Mutational analysis of a minibinder against RecO

The target was the DNA repair protein RecO from Katanobacteria.

Target sequence: MLSNSLWDRIGGMGSFGVAGIIIKRKNFSESDRILTVMTRNLGKIKVIAKGVRKITSRRAPTIDLLCLSQLQIYEGKTFYTLSESVLINDFCLLKGSLKKIRLAFHVCELTDALLPEEQAHKEVYELLLKFMQGLCEKDISISDFEIKLLKLLGYWSKELEGKVNNRYYIEEIIGRKLRSLDSYR

Starting binder sequence: QDEDDEEIEELMEQIPEVIRKMKGKGDEEIREIEEFLREVKKRHKSRDDDDDDDEAYMLRLVLRLLLRRL

Computed backbone of the complex, before any changes:
Amino acid sequence: MLSNSLWDRIGGMGSFGVAGIIIKRKNFSESDRILTVMTRNLGKIKVIAKGVRKITSRRAPTIDLLCLSQLQIYEGKTFYTLSESVLINDFCLLKGSLKKIRLAFHVCELTDALLPEEQAHKEVYELLLKFMQGLCEKDISISDFEIKLLKLLGYWSKELEGKVNNRYYIEEIIGRKLRSLDSYR
Amino acid sequence: QDEDDEEIEELMEQIPEVIRKMKGKGDEEIREIEEFLREVKKRHKSRDDDDDDDEAYMLRLVLRLLLRRL
């Protein structure tokens, strides 16, 4: 009770913590970035990291793409705003191989393209996390991730098994070409 | 122009020298990295996706792989 009450008073500024995987970054204004973060309980959210592009700013590895980080955020008008971040897992072992880097970017693009914003989908979060962790340990089939993601989001039926190219099917769903697939053959 | 853009430009300038130093080590991974860098450079010239930072980060990771081979 007391600790919950204290958290509520601190959260009176709308501040709270969330763990998430940074799956996309965009430059925003002169000195900021918008992060797309896949979270377990808030779904896919957008978070402004202010001042991170200033010439005097150090890079913050806690908000690099392909990282799992604990973020302290608060509600702004349009986006959450980042106040603090702590790295949980940088997935450094997958970042030692061009093939694994490409696969990691691919699954991040798929998750971003197929998942609506701010709709919690715990199974998609766990699928992404397990894929990233597994990619650090071994070679993994990208097709298995693609099919599982499509099943979780309701785009897969038994009629499709063995009959489609996953890449082209996904592009039809999202109505555009996937950028990461240009790097595959 | 932010700090990441400057880092990318500096790294891109180092690529020819790094490739020369890797001559004779001639493995498949270096060729794959070189091919990837050419594709990224080609897309960067033709992009109108001016605020996207994902490809810049991927490029930085791949350039660091190449530098580690020294």
């Amino acid at each position: 009770m007391l600790s919950n009450s204290l958290w509520d008073r601190i959260g009176g500024m709308g501040s709270f913590g969330v763990a998430g995987i940074i799956i996309k970054r965009k430059n925003f204004s002169e000195s900021d970035r918008i992060l797309t973060v896949m979270t377990r309980n808030l779904g896919k959210i957008k978070v402004i990291a202010k001042g991170v592009r200033k010439i005097t700013s150090r890079r913050a590895p806690t908000i690099d793409l392909l990282c799992l980080s604990q973020l302290q955020i608060y509600e702004g008008k349009t986006f959450y705003t980042l106040s603090e971040s702590v790295l949980i897992n940088d997935f450094c072992l997958l970042k030692g191989s061009l093939k694994k880097i490409r696969l990691a970017f691919h699954v991040c693009e798929l998750t971003d393209a197929l998942l609506p914003e701010e709709q919690a989908h715990k199974e998609v979060y766990e699928l992404l996390l397990k894929f990233m962790q597994g990619l650090c340990e071994k070679d993994i089939s990208i097709s298995d991730f693609e099919i599982k993601l499509l099943k979780l989001l309701g785009y897969w039926s038994k009629e499709l098994e063995g009959k489609v190219n996953n890449r082209y099917y996904i592009e039809e769903i999202i109505g555009r070409k996937l950028r990461s697939l240009d790097s595959y053959r | 122009q932010d700090e990441d853009d400057e880092e990318i430009e500096e790294l891109m300038e180092q690529i020819p020298e790094v490739i020369r130093k890797m001559k004779g080590k001639g493995d498949e991974e270096i060729r794959e990295i070189e091919e990837f860098l050419r594709e990224v450079k080609k897309r960067h010239k033709s992009r109108d996706d001016d605020d996207d930072d994902d490809e810049a980060y991927m490029l930085r990771l791949v350039l660091r792989l190449l530098l580690r081979r020294l």

All target–binder structures were modelled, and the binding outcomes drawn from them were predictions rather than measurements.

1. E3K reversed a charge in helix 1 of the starting binder, the initial reference, where E3 only grazed target R53, S57 and R58. Predicted binding was essentially unaffected, and the mutation was not kept. K3 lay against target I55 and made a backbone hydrogen bond to R59, apparently to no net benefit.

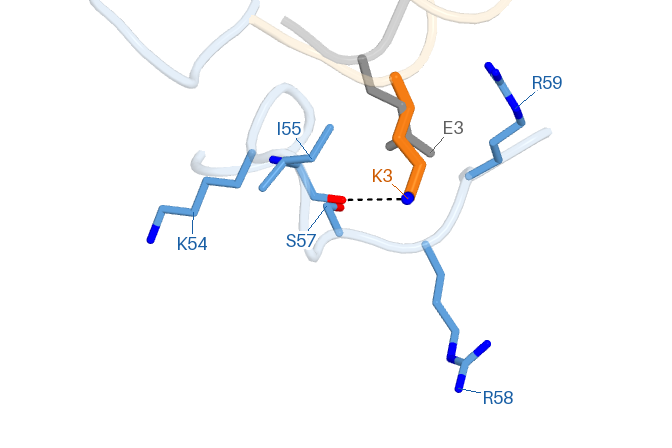
E3K is shown with the old side chain in gray, the new one in orange, and target K54, I55, S57, R58 and R59 in blue. Throughout, dashed lines are the polar contacts of just the one model drawn; only those that persist from model to model count as bonds in the text.

2. F36E replaced a helix 2 phenylalanine that rested on target L98 and R102. The mutant was predicted to bind about as well as the reference and was set aside. E36 still touched target L98 and formed a salt bridge with R102, which may have compensated for the missing ring.

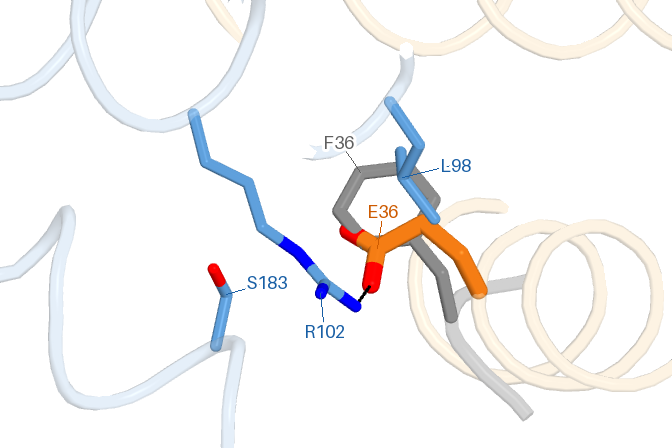
F36E is shown with target L98, R102 and S183.

3. R60K altered a helix 3 arginine that formed a salt bridge with target D64 and lay against the like-charged R59. With this mutation, computed binding stayed flat, and R60 was retained. K60 had no persistent target contact, so the loss of an attraction and of a repulsion may have cancelled out.

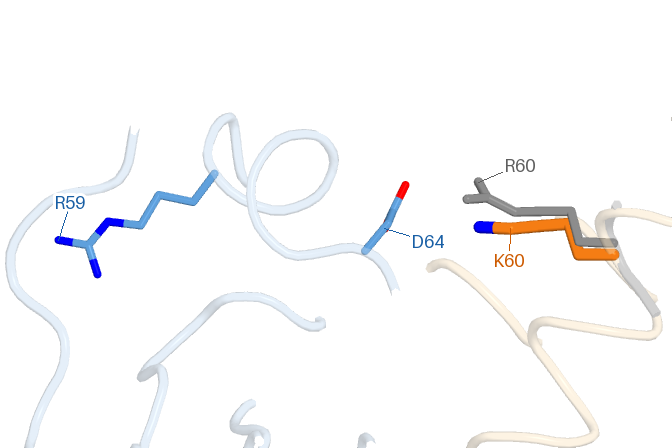
R60K is shown with target R59 and D64.

4. E3D shortened the helix 1 glutamate that brushed target R53, S57 and R58. Predicted binding improved, and the mutant became the reference. D3 formed a salt bridge with target R53. Binder D4 gained a hydrogen bond to target N27, while binder D2 and D4 lost salt bridges to target R33 and R25, respectively. The shorter side chain may have seated this acidic segment better against the basic surface.

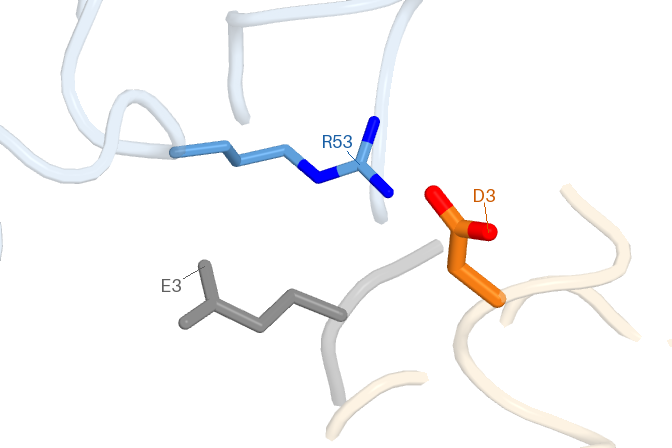
E3D is shown with target R53, with the old binder superposed on the new pose.

5. E32N and F36I were combined in helix 2, where E32 scarcely reached target L98 and F36 rested on L98 and R102. The mutant was predicted to be a far worse binder than the reference and was discarded. The pose shifted, leaving N32 without a stable contact and I36 against target Y184, and binder I33 lost its contact with target L98. Disrupted packing around that leucine was a plausible cause, but the two mutations could not be judged separately.

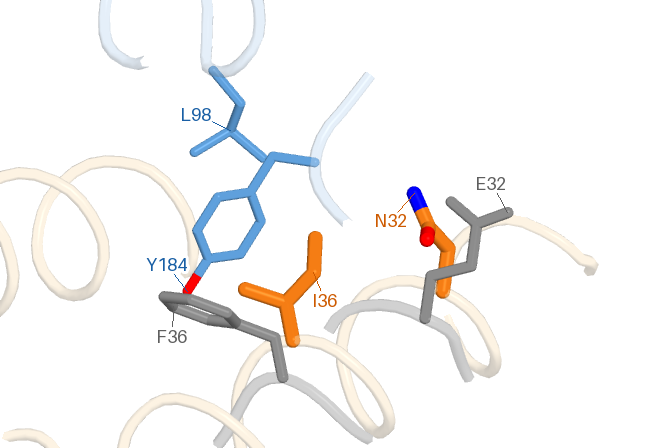
E32N and F36I are shown with target L98 and Y184, with the old binder superposed on the new pose.

6. I33L exchanged the helix 2 isoleucine lying against target L98 for its isomer. When it was applied, computed binding went down, so I33 stayed. L33 touched the same target leucine, and the contacts did not explain the decline.

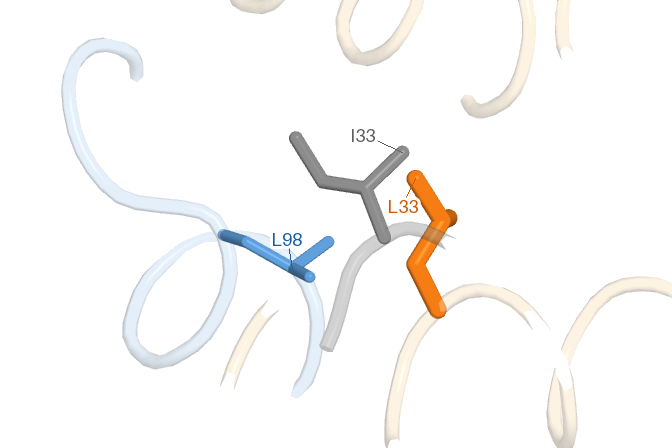
I33L is shown with target L98.

7. D54T and L65V changed a binder loop aspartate that touched target L65 and a helix 3 leucine that covered target G96, S97 and L98. Predicted binding suffered, and neither was kept. T54 hydrogen-bonded to the backbone of target R25 and touched L65 and F105, while V65 met target G96, L98 and I101. Binder D4, F36 and Y57 lost contacts with target N27, L98 and K95, respectively. These losses may have outweighed the gains, although neither mutation could be blamed individually.

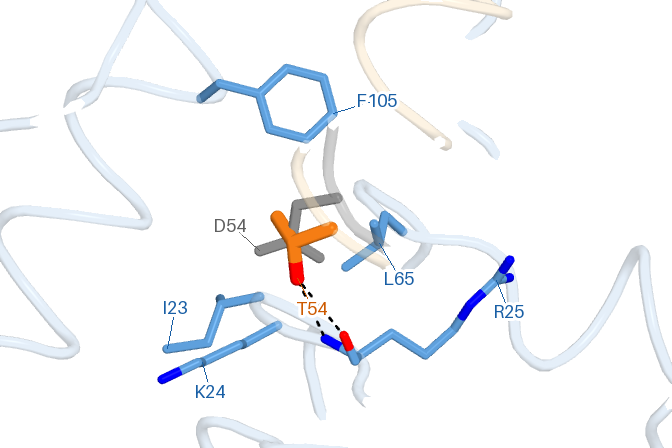
D54T is shown with target I23, K24, R25, L65 and F105.

8. F36W enlarged the helix 2 ring on target L98 and R102, and D53W replaced a loop aspartate salt-bridged to target R25 and R33. The double mutant was predicted to be a better binder than the reference and took its place. W36 kept the same partners, whereas W53 settled on a different patch, formed by target F105, E109 and S180. Burial of its broad indole ring there may have more than repaid the lost salt bridges, but the contribution of each tryptophan was not isolated.

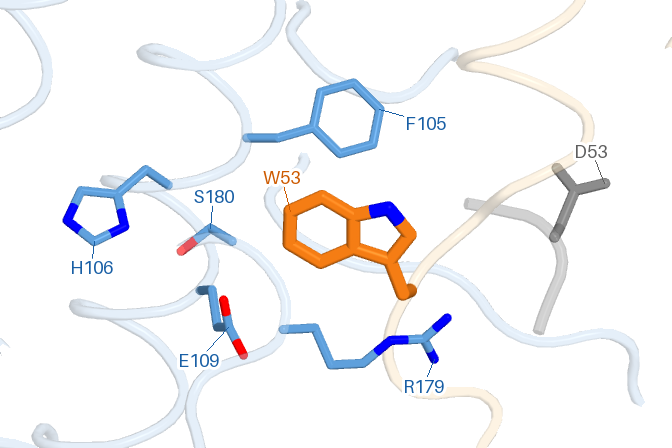
D53W is shown with target F105, H106, E109, R179 and S180, with the old binder superposed on the new pose.

9. D51H and D52E were made in the binder loop, where D51 had no lasting target contact and D52 formed a salt bridge with target K24. With both applied, computed binding stayed level, and the reference stood. Neither new residue engaged the target consistently, suggesting that this salt bridge was dispensable.

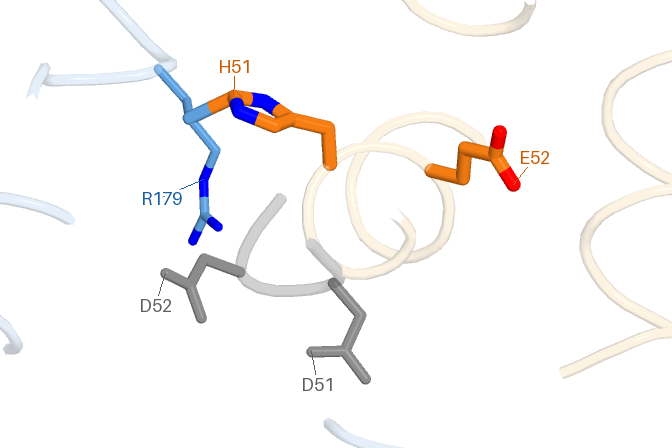
D51H and D52E are shown with target R179, with the old binder superposed on the new pose.

10. D52S and D54W removed two loop charges: D52 paired with target K24, and D54 paired with target R25 and touched L65. Predicted binding weakened, and both were dropped. S52 found no regular partner, and W54 lay against target F105, E109 and R179. Because the bridge from position 52 had seemed dispensable, position 54 was the likelier cause, perhaps through its lost charge or through competition with binder W53 for the same patch.

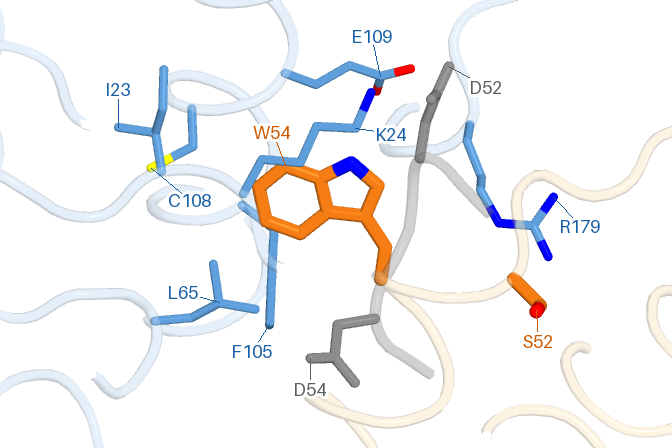
D52S and D54W are shown with target residues including K24, L65, F105, E109 and R179.

11. Y57I replaced a helix 3 tyrosine that contacted target D64, L65, L66 and F105 and hydrogen-bonded to target K95 and the L65 backbone. The mutant was modelled as about as good a binder as the reference and was not adopted. I57 touched target R25, L65 and F105. A smaller branched side chain apparently sufficed, despite the tyrosine's more extensive contacts.

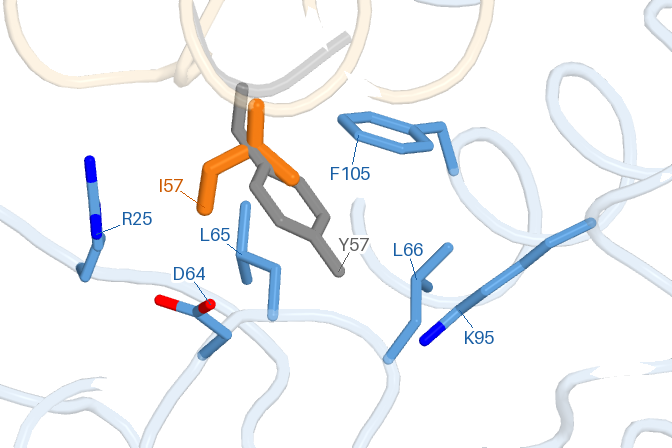
Y57I is shown with target R25, D64, L65, L66, K95 and F105.

12. I33N put a polar amide in place of the helix 2 isoleucine on target L98. With this mutation, computed binding fell steeply, and it was rejected. N33 still touched target L98, but the binder shifted and its D4 lost the hydrogen bond to target N27. An amide is costly to strip of water against a leucine, which probably contributed. Together with I33L, this suggested that both hydrophobicity and shape mattered here.

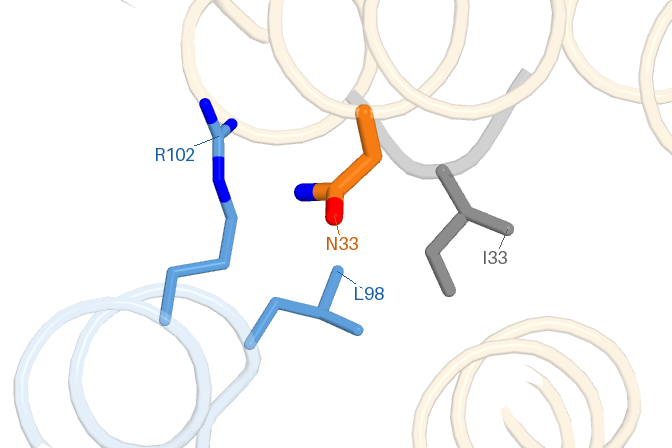
I33N is shown with target L98 and R102.

13. W53Q removed the loop indole that lay on target F105, E109 and S180. Predicted binding suffered greatly, and W53 was retained. Q53 turned to target K26 and N27, hydrogen-bonding with N27 and R33, and binder Y57 lost its contact with target F105. The new polar contacts seemed a poor substitute for packing around that phenylalanine, supporting a major role for W53 in the reference.

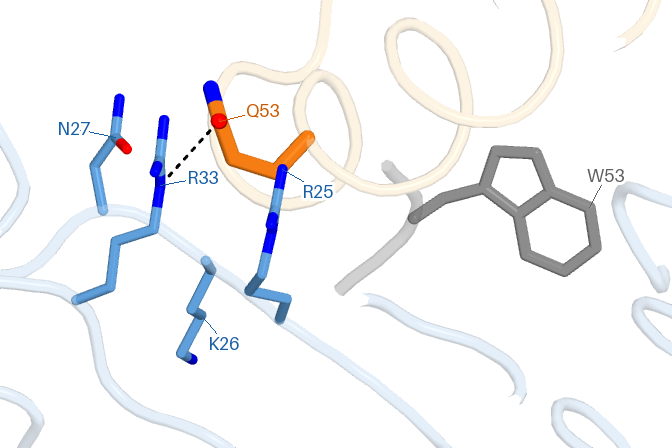
W53Q is shown with target R25, K26, N27 and R33, with the old binder superposed on the new pose.

14. D50E lengthened a loop aspartate that only skimmed target R179. The mutant was predicted to bind about as well as the reference and was not carried forward. E50 made no sustained target contact, as might be expected of a peripheral position.

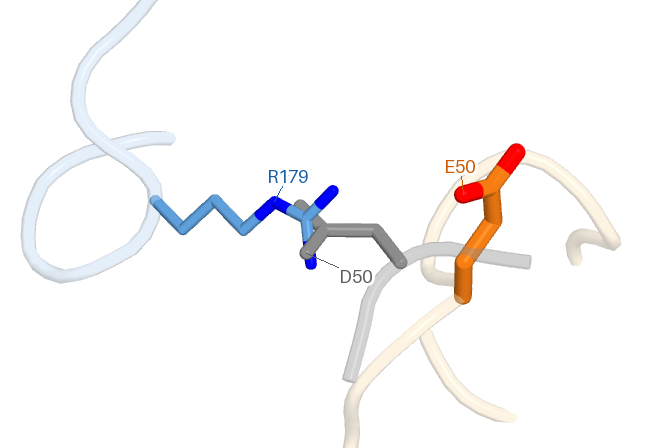
D50E is shown with target R179.

15. D54S replaced the loop aspartate that formed a salt bridge with target R25 and touched target L65. When it was applied, computed binding dropped sharply, so D54 stayed. S54 made only glancing contact with target K24, R25, L65 and F105, the pose moved, and binder Y57 lost its hydrogen bond to the target L65 backbone. The carboxylate probably anchored the loop, consistent with the declines in both double mutants that lacked it.

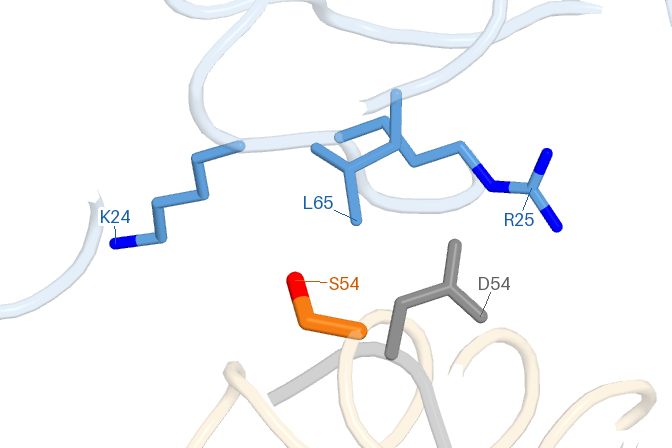
D54S is shown with target K24, R25 and L65.

16. D3E restored the original glutamate in helix 1, where D3 formed a salt bridge with target R53. Predicted binding was little affected, and D3 remained. E3 hardly reached target R53. The contacts did not explain why reversing an earlier gain cost so little, though the bridge may have mattered less once the tryptophans were present.

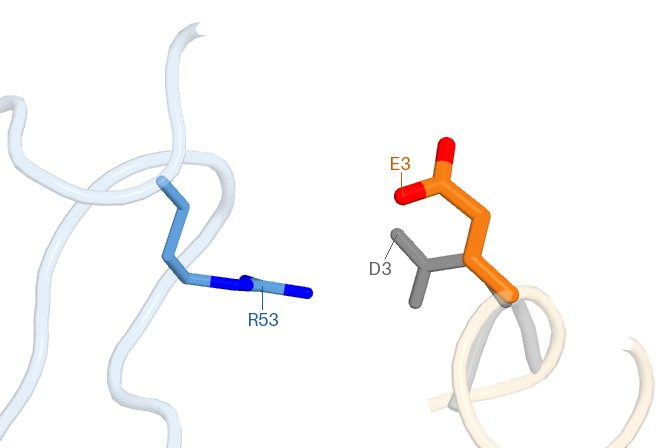
D3E is shown with target R53.

17. Y57T placed a threonine in helix 3, where the tyrosine touched target D64, L65, L66 and F105 and hydrogen-bonded to target K95 and the L65 backbone. The mutant was predicted to be a better binder than the reference and replaced it. T57 kept contact with target L65 and F105 and hydrogen-bonded to R25. Binder D52 also gained a salt bridge with target K26, and binder R43 met target R179. Since the similarly branched isoleucine had been neutral, the hydroxyl's bond to target R25 was a likely source of the gain.

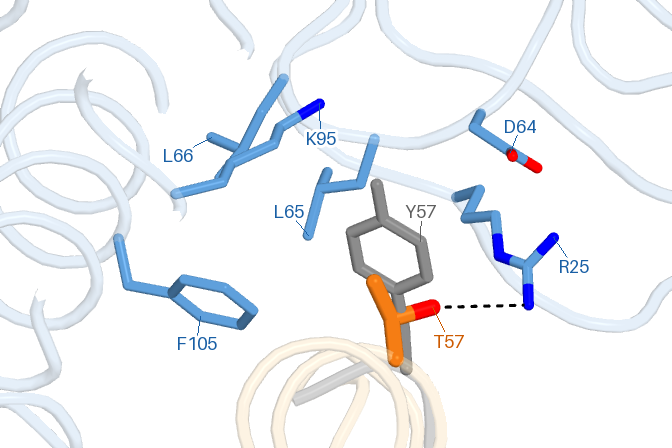
Y57T is shown with target R25, D64, L65, L66, K95 and F105.

The best design carried E3D, F36W, D53W and Y57T. It was predicted to bind far better than the starting binder, and its interface was modelled with confidence.

Final binder sequence: QDDDDEEIEELMEQIPEVIRKMKGKGDEEIREIEEWLREVKKRHKSRDDDDDWDEATMLRLVLRLLLRRL

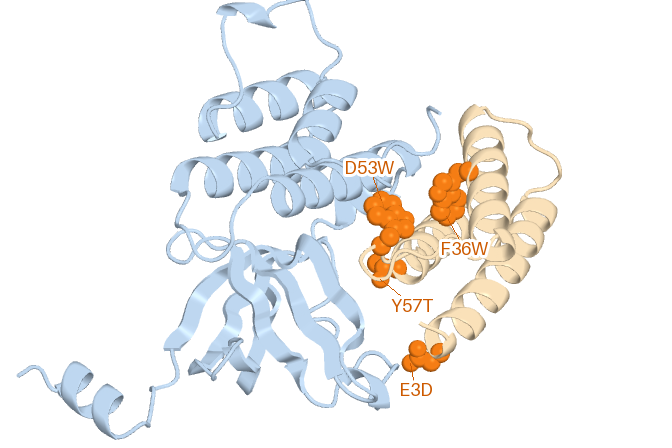
The final complex is shown with the target in pale blue, the binder in pale orange and the side chains that differ from the start as orange spheres.

Overall, the predictions favored a binder that covered two hydrophobic patches on RecO and offered polar partners to the basic residues nearby. At target L98, they favored isoleucine at binder position 33, accompanied by W36, although position 36 had also tolerated glutamate. At target F105, they favored a large aromatic residue, tryptophan, at position 53. Target R25 was best served by aspartate at position 54 and by threonine at position 57, which combined a hydrogen bond with packing against target L65 and F105. Binder M58, L61 and L65 added nonpolar contacts from helix 3, but none was tested alone. Aspartate at position 3, facing target R53, helped in one background and was dispensable in another.

The predictions argued against changing the shape or polarity of binder I33, trading the ring of W53 for a polar amide, or removing the charge of D54. Paired mutation of binder positions 32 and 36 to asparagine and isoleucine was also strongly disfavored, whereas D50E, D51H with D52E, and R60K made little predicted difference.